# Editing a nanobody against a bacterial YigZ family protein

A glutamine on one helix of the target, a bacterial YigZ family protein, sits where the starting nanobody's CDR1 and CDR2 loops meet. Although polar, it is surrounded by the binder's aliphatic and aromatic side chains.

The target sequence: MTPITKPAEFQVTEQRSRFLAEARPAASLDEIKGVVAAKRKKLRKANHHVWACRFHDDQGRLVEQARDDGEVGRPGMALLELLRHEDLEGMLIVSRIFGGVKLGPGGVKRAFRAAAQGALGKLGARR

The starting nanobody: EVQLVESGGGLVQAGESLRLSCAASGSISKFLIPGWYRQPPGKQREGVAAIFYDDIKIYAESVKGRFAISKANAKNTVYLQMNSLRPEDTAVYYCKVTRKLIDYWGQGTQVTVSS

A model of the two together, with the target as the first chain:
């Protein structure tokens, strides 16, 4: 399992909505609660803060969680699936600022996943 | 142990087209964000186009409407169709893929666009 060791950010614009992604280290649910709270405070225009995490706790147990924060299309699970597919340890959080054009549930899910992929791509180390 | 080999570069006149190919030694479907980057003479490497896991494509503003990225999973190949080429598109073009936070780069292919 590959740990995320530093934060990275990426933004996608889809149908005028902005999807602001961050990939970052996370080793506890308390830490994650703080990250989500900080995003809500800093990004007051964001309607949803979708996140997922995958890490081992202090007792070596695997913790996986996903949260949609009221968004359609179950984008939280899409983020968790990305962490699983890449065998990563840490968290993904994507904040959406609605741009006036509705996306269907599939379009919403794809936009959240694209933004998260972009953030992970910024963490790539050379061979 | 992924190897990427770019091809399709060359010398062309402004307004012409080229198609770049990037052949991967492994299954391209397993990689995040197959993409194309370029390094113009004397400048830093910059992103040109990328294709995400669910076929959402992004482009640098300078190439939107002129370049098109695609992939053929059965051929383990990523393509960049470059139309309406301009002298400022002159650069070494690289393909990149990412897996488990490791970036894999090709050697690059030279594209030179003369007026």
């Amino acid at each position: 399992m590959t740990p995320i060791t530093k934060p990275a950010e990426f933004q996608v614009t889809e149908q005028r909505s902005r999807f602001l992604a961050e990939a970052r280290p996370a080793a506890s649910l308390d830490e994650i609660k703080g990250v989500v709270a900080a995003k809500r405070k800093k990004l007051r225009k964001a309607n949803h803060h979708v996140w997922a995490c995958r890490f081992h706790d202090d007792q070596g147990r695997l913790v996986e969680q996903a949260r949609d924060d009221g968004e359609v299309g179950r984008p939280g699970m899409a983020l968790l699936e990305l962490l699983r597919h890449e065998d990563l340890e840490g968290m993904l959080i994507v904040s959406r600022i609605f741009g006036g054009v509705k996306l269907g549930p599939g379009g919403v899910k794809r936009a959240f996943r694209a933004a998260a992929q972009g953030a992970l791509g910024k963490l790539g180390a050379r061979r | 142990e992924v190897q990427l080999v770019e091809s399709g570069g060359g010398l062309v006149q402004a307004g012409e087209s080229l198609r770049l190919s990037c052949a991967a030694s492994g299954s391209i479907s397993k990689f995040l964000i197959p993409g194309w980057y370029r390094q113009p003479p004397g400048k830093q490497r910059e992103g040109v186009a990328a294709i995400f896991y669910d076929d959402i494509k992004i482009y640098a503003e300078s190439v939107k409407g002129r370049f098109a990225i695609s992939k053929a999973n059965a051929k383990n190949t990523v393509y960049l169709q470059m139309n309406s080429l301009r002298p400022e598109d002159t650069a070494v073009y690289y393909c990149k893929v990412t897996r488990k936070l490791i970036d894999y780069w090709g050697q690059g292919t030279q594209v030179t666009v003369s007026s």

Numbering runs sequentially along each chain and follows no antibody scheme. All structures and binding changes here are computed predictions, with nothing measured in the lab.

## Tyr53Arg

Tyr53Arg, in CDR2, strengthens predicted binding and becomes the running best. The tyrosine rests against the target's Arg113, while its backbone hydrogen-bonds to Gln117. Arginine keeps that bond but puts a positive charge near Arg113. Like charges usually repel, so these contacts don't explain the gain.

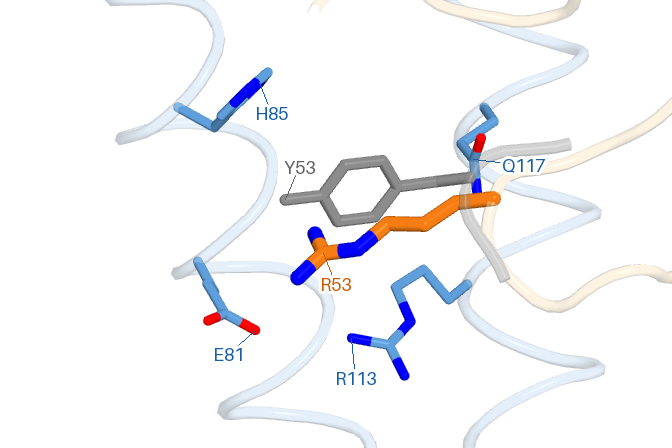
Tyr53Arg, with the old side chain in gray, the new one in orange, and target residues Glu81, His85, Arg113 and Gln117 in blue. Each close-up shows one of several predicted models, with close polar atoms joined by dashes; the description keeps to bonds found in a majority of the models.

## Arg53Lys

With Arg53Lys, predicted binding is about the same, and arginine stays. Lysine preserves the backbone bond to the target's Gln117 without the close approach to Arg113. Either long, positive side chain seems to serve.

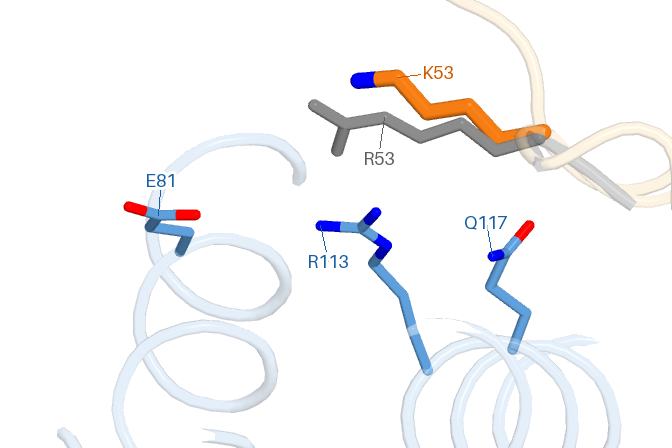
Arg53Lys beside the target's Glu81, Arg113 and Gln117.

## Tyr104Phe

Tyr104Phe, in CDR3, makes little difference to predicted binding and is not kept. The tyrosine only grazes the target's Arg127, and phenylalanine finds no lasting partner, so the hydroxyl appears dispensable. The binder's Phe52 also loses contact with the target's Gly118, at no evident cost.

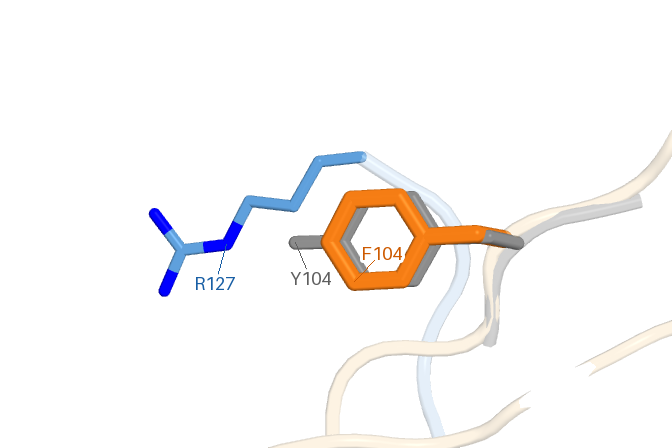
Tyr104Phe with the target's Arg127.

## Leu32Gly

The design carrying Leu32Gly in CDR1 is predicted to bind far more weakly, so leucine stays. It nestles against the target's Glu86, Gln117 and Leu120, whereas glycine just brushes Gln117. The binder's Arg53 and Leu101 also lose their holds on Gln117 and Leu123, respectively. Removing the side chain probably leaves a gap and loosens the loop.

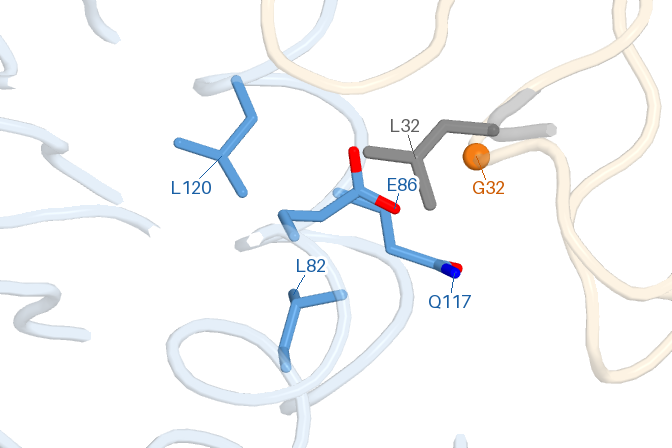
Leu32Gly among the target's Leu82, Glu86, Gln117 and Leu120.

## Ile56Val and Lys100Ser

Together, Ile56Val in CDR2 and Lys100Ser in CDR3 make predicted binding much weaker, and both are dropped. In the running best, Ile56 lies against the target's Arg110 and Ala114, and Lys100 touches Glu86 and bonds to it through the backbone. The edited nanobody cannot be placed reliably, so its contacts are unknown. Neither edit can be blamed individually.

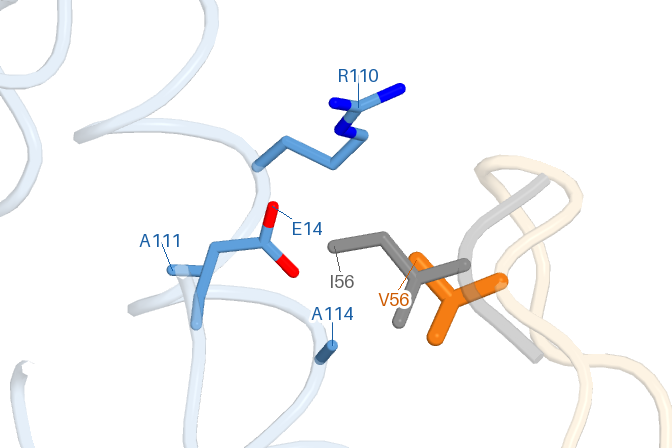
Ile56Val with the target's Glu14, Arg110, Ala111 and Ala114.

## Phe52His and Arg53Leu

Pairing Phe52His with Arg53Leu in CDR2 sharply weakens predicted binding, leaving the running best unchanged. Phe52 covers the target's Phe10, Ala114, Gln117 and Gly118, a largely nonpolar patch that may suit histidine less well. Leucine, meanwhile, removes the charge at position 53. Either could matter, and there is no trustworthy modelled arrangement to inspect.

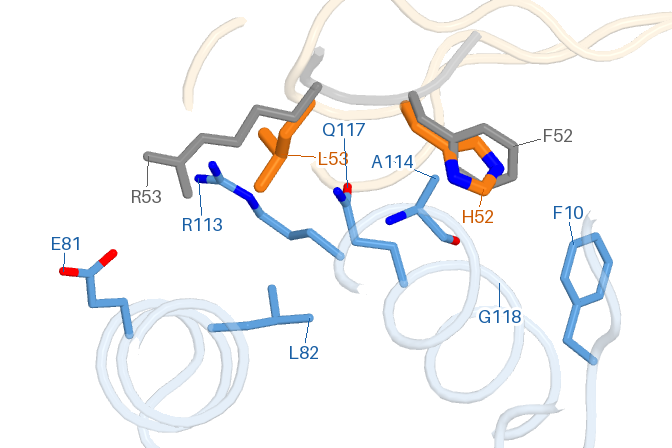
Phe52His and Arg53Leu with target residues including Phe10, Arg113, Ala114 and Gln117.

## Arg99Pro

Predicted binding is far weaker with Arg99Pro in CDR3, and the edit is discarded. Arginine forms a salt bridge with the target's Glu86 and hydrogen-bonds to His85, including its backbone. Proline has neither a charge nor a hydrogen-bond donor and makes no stable contact. Losing this polar anchor is the likely cause, though proline may also distort the loop.

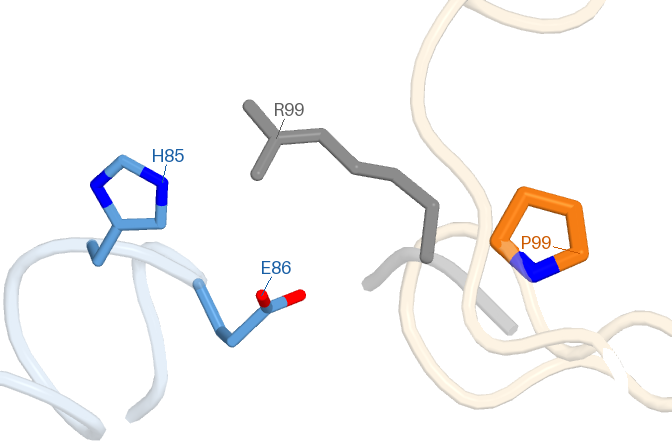
Arg99Pro beside the target's His85 and Glu86.

## Thr98Arg

The design with Thr98Arg in CDR3 is predicted to bind more tightly and becomes the running best. Threonine only skims the target's Glu86, Gly121 and Gly124. Arginine hydrogen-bonds to the backbone of Leu120, Gly121 and Leu123 and leans on Ala125. A target helix ends here, and its exposed carbonyl oxygens plausibly welcome a long, positive donor.

Elsewhere, the binder's Lys30, Lys100 and Leu101 gain contacts with the target's His85, Asp87 and Arg126, respectively, while its Leu32 and Ile33 slip off Gln117.

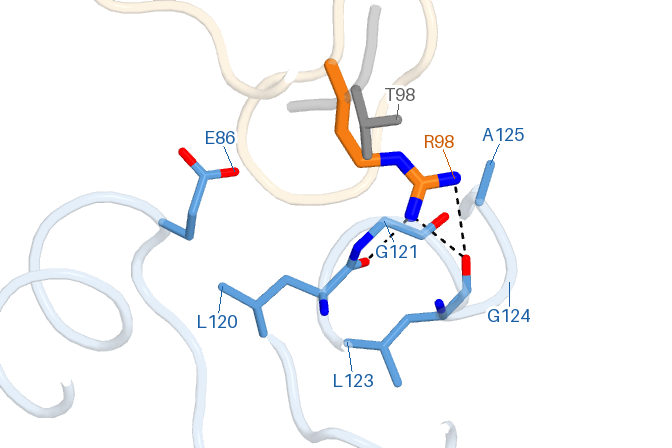
Thr98Arg with the target's Glu86, Leu120, Gly121, Leu123, Gly124 and Ala125.

## Asp54Leu

Asp54Leu, in CDR2, leaves predicted binding much weaker, so aspartate stays. It touches the target's Arg110 and forms a salt bridge with Arg113. Leucine lies against both arginines but cannot pair with their charge, which suggests that electrostatics matters more here than simple packing.

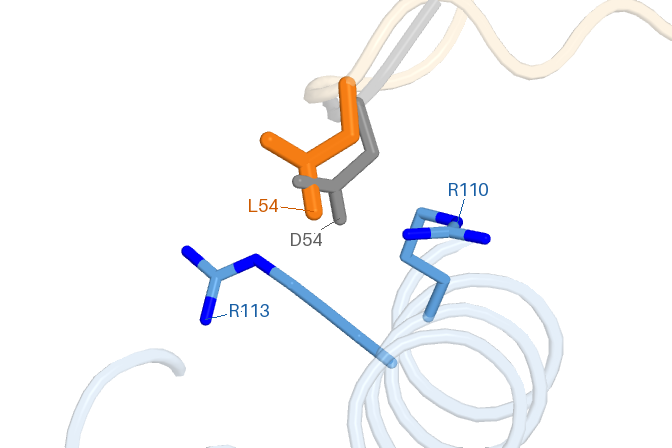
Asp54Leu beside the target's Arg110 and Arg113.

## Ile58Leu

Predicted binding holds roughly steady with Ile58Leu in CDR2, and the running best is unchanged. Isoleucine hardly reaches the target's Phe10, while leucine settles against the ring. That closer fit brings no clear benefit in this design.

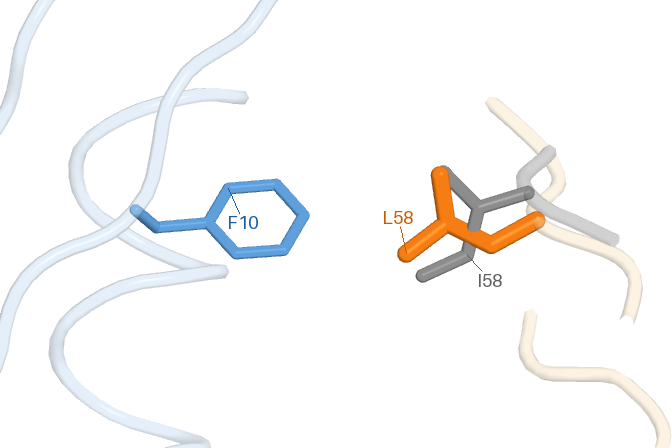
Ile58Leu with the target's Phe10.

## Pro34Leu and Ile58Leu

Combining Pro34Leu in CDR1 with Ile58Leu gives stronger predicted binding, and both are carried forward. Leu58 again meets the target's Phe10, but neither proline nor leucine at position 34 has a steady target contact. Since Ile58Leu alone changes little, Pro34Leu appears to matter, by itself or with its partner, perhaps by reshaping the loops.

The interface does shift. The binder's Arg53 trades its backbone bond to Gln117 for a hydrogen bond to the target's His85. Gln117 gains a bond from the binder's Asp54 and regains contact with Leu32, while the binder's Phe52 leaves the target's Phe10 and Ala114.

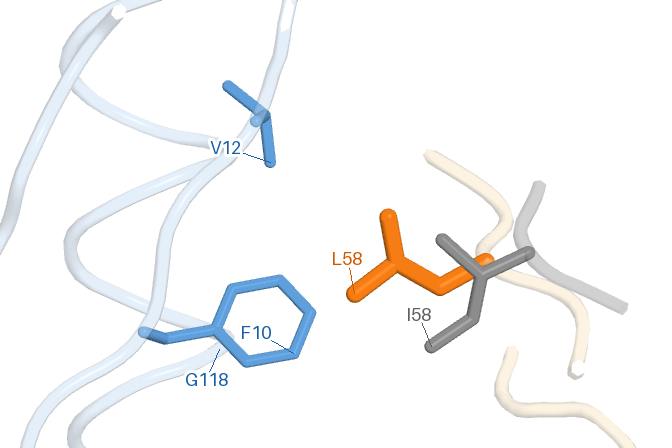
Ile58Leu with the target's Phe10, Val12 and Gly118.

## Lys100Thr

Lys100Thr, in CDR3, leaves predicted binding essentially unchanged and is not adopted. Threonine keeps lysine's backbone hydrogen bonds to the target's Glu86 and Arg126 and still rests on Glu86, losing only the contact with Asp87. Despite these acidic neighbours, a positive charge seems unnecessary.

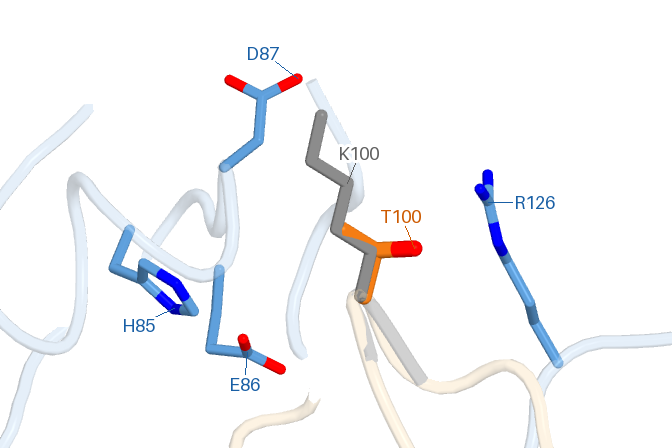
Lys100Thr among the target's His85, Glu86, Asp87 and Arg126.

## Arg53Gln

With Arg53Gln, the nanobody is predicted to bind more weakly, so arginine remains. Glutamine still hydrogen-bonds to the target's His85 but no longer lies against it, and the binder's Lys30 loses its backbone bond to that histidine. Arginine's reach or charge may add something that a hydrogen bond alone does not.

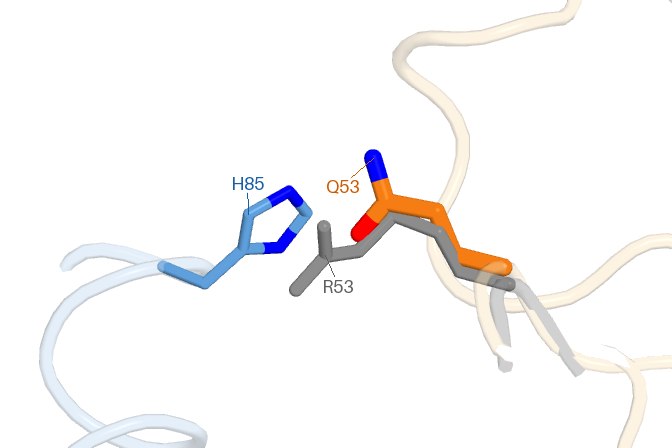
Arg53Gln beside the target's His85.

## Arg53Tyr and Arg98Thr

Arg53Tyr and Arg98Thr, which both restore starting residues, weaken predicted binding and are set aside. Tyrosine touches the target's His85 without arginine's hydrogen bond, and threonine gives up the bonds to the backbone of Leu120 and Leu123. Among other shifts, the binder's Glu1 gains a salt bridge with the target's Arg127, while its Arg45 approaches the like-charged Arg126. This design alone cannot divide the loss between the edits.

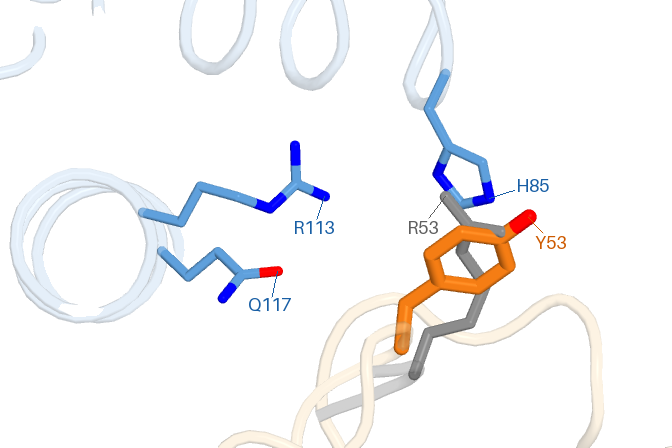
Arg53Tyr with the target's His85, Arg113 and Gln117.

## Lys100Gly

Predicted binding is weaker with Lys100Gly, and lysine is retained. Glycine keeps the backbone bond to the target's Glu86 but loses the one to Arg126, along with the packing against Glu86 and Asp87. The binder's Ile102 also parts from Arg126. Since threonine is tolerated, this position probably needs a side chain to touch Glu86 or steady the loop.

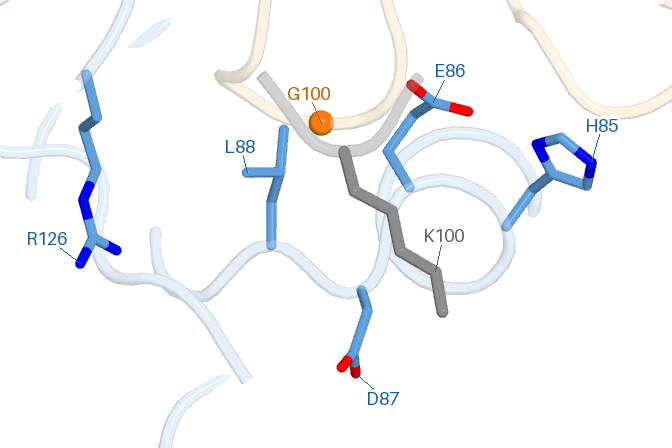
Lys100Gly among the target's His85, Glu86, Asp87, Leu88 and Arg126.

## Arg53Tyr

Arg53Tyr on its own gives weaker predicted binding and is not kept. The ring sits against the target's His85 but lacks arginine's hydrogen bond, and the binder's Leu32 loses touch with Gln117. Arginine is thus favored over tyrosine both before and after the interface shifts, possibly for its charge.

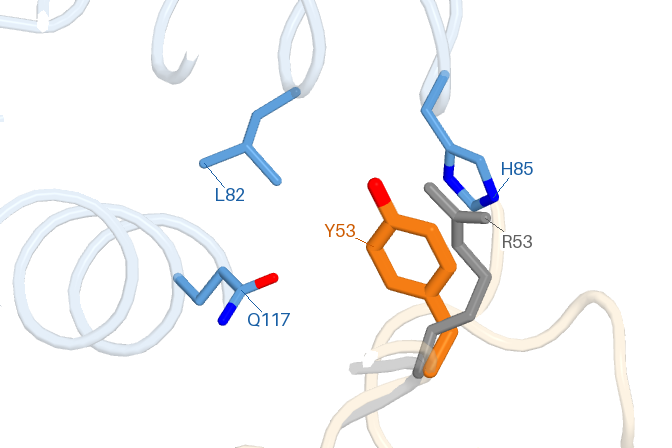
Arg53Tyr with the target's Leu82, His85 and Gln117.

## What this target wants from a binder

The best design overall carries Pro34Leu, Tyr53Arg, Ile58Leu and Thr98Arg. It is predicted to bind far more tightly than the starting nanobody, and its interface is modelled with confidence.

Its sequence: EVQLVESGGGLVQAGESLRLSCAASGSISKFLILGWYRQPPGKQREGVAAIFRDDIKLYAESVKGRFAISKANAKNTVYLQMNSLRPEDTAVYYCKVRRKLIDYWGQGTQVTVSS

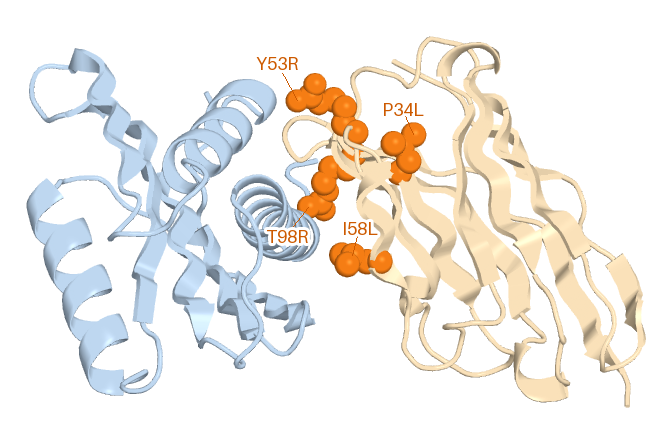
The whole final complex, with the target in pale blue, the binder in pale orange and side chains that differ from the start as orange spheres.

The predictions favor well-placed charged side chains. Binder position 98 benefits from an arginine that reaches the target's backbone at Leu120 and Leu123, and position 54 from an acid that pairs with Arg113. Position 53 prefers a long, positive residue: arginine engages His85 in the final design, and lysine does about as well in an earlier one. Arg99 is also worth keeping, although its early bonds to His85 and Glu86 are not among the final contacts and proline is the only replacement tried.

Nonpolar packing complements these polar contacts, most clearly where the binder's Leu32 meets Glu86, Gln117 and Leu120. The binder's Phe52 and Ile56 may matter too, but they are only changed alongside other residues. Leucine at 34, paired with leucine at 58, seems to help indirectly. Position 100 accepts lysine or threonine, and 104 tyrosine or phenylalanine.

The predictions argue against glycine at 32 or 100, proline at 99, leucine in place of the acid at 54, and glutamine or tyrosine at 53.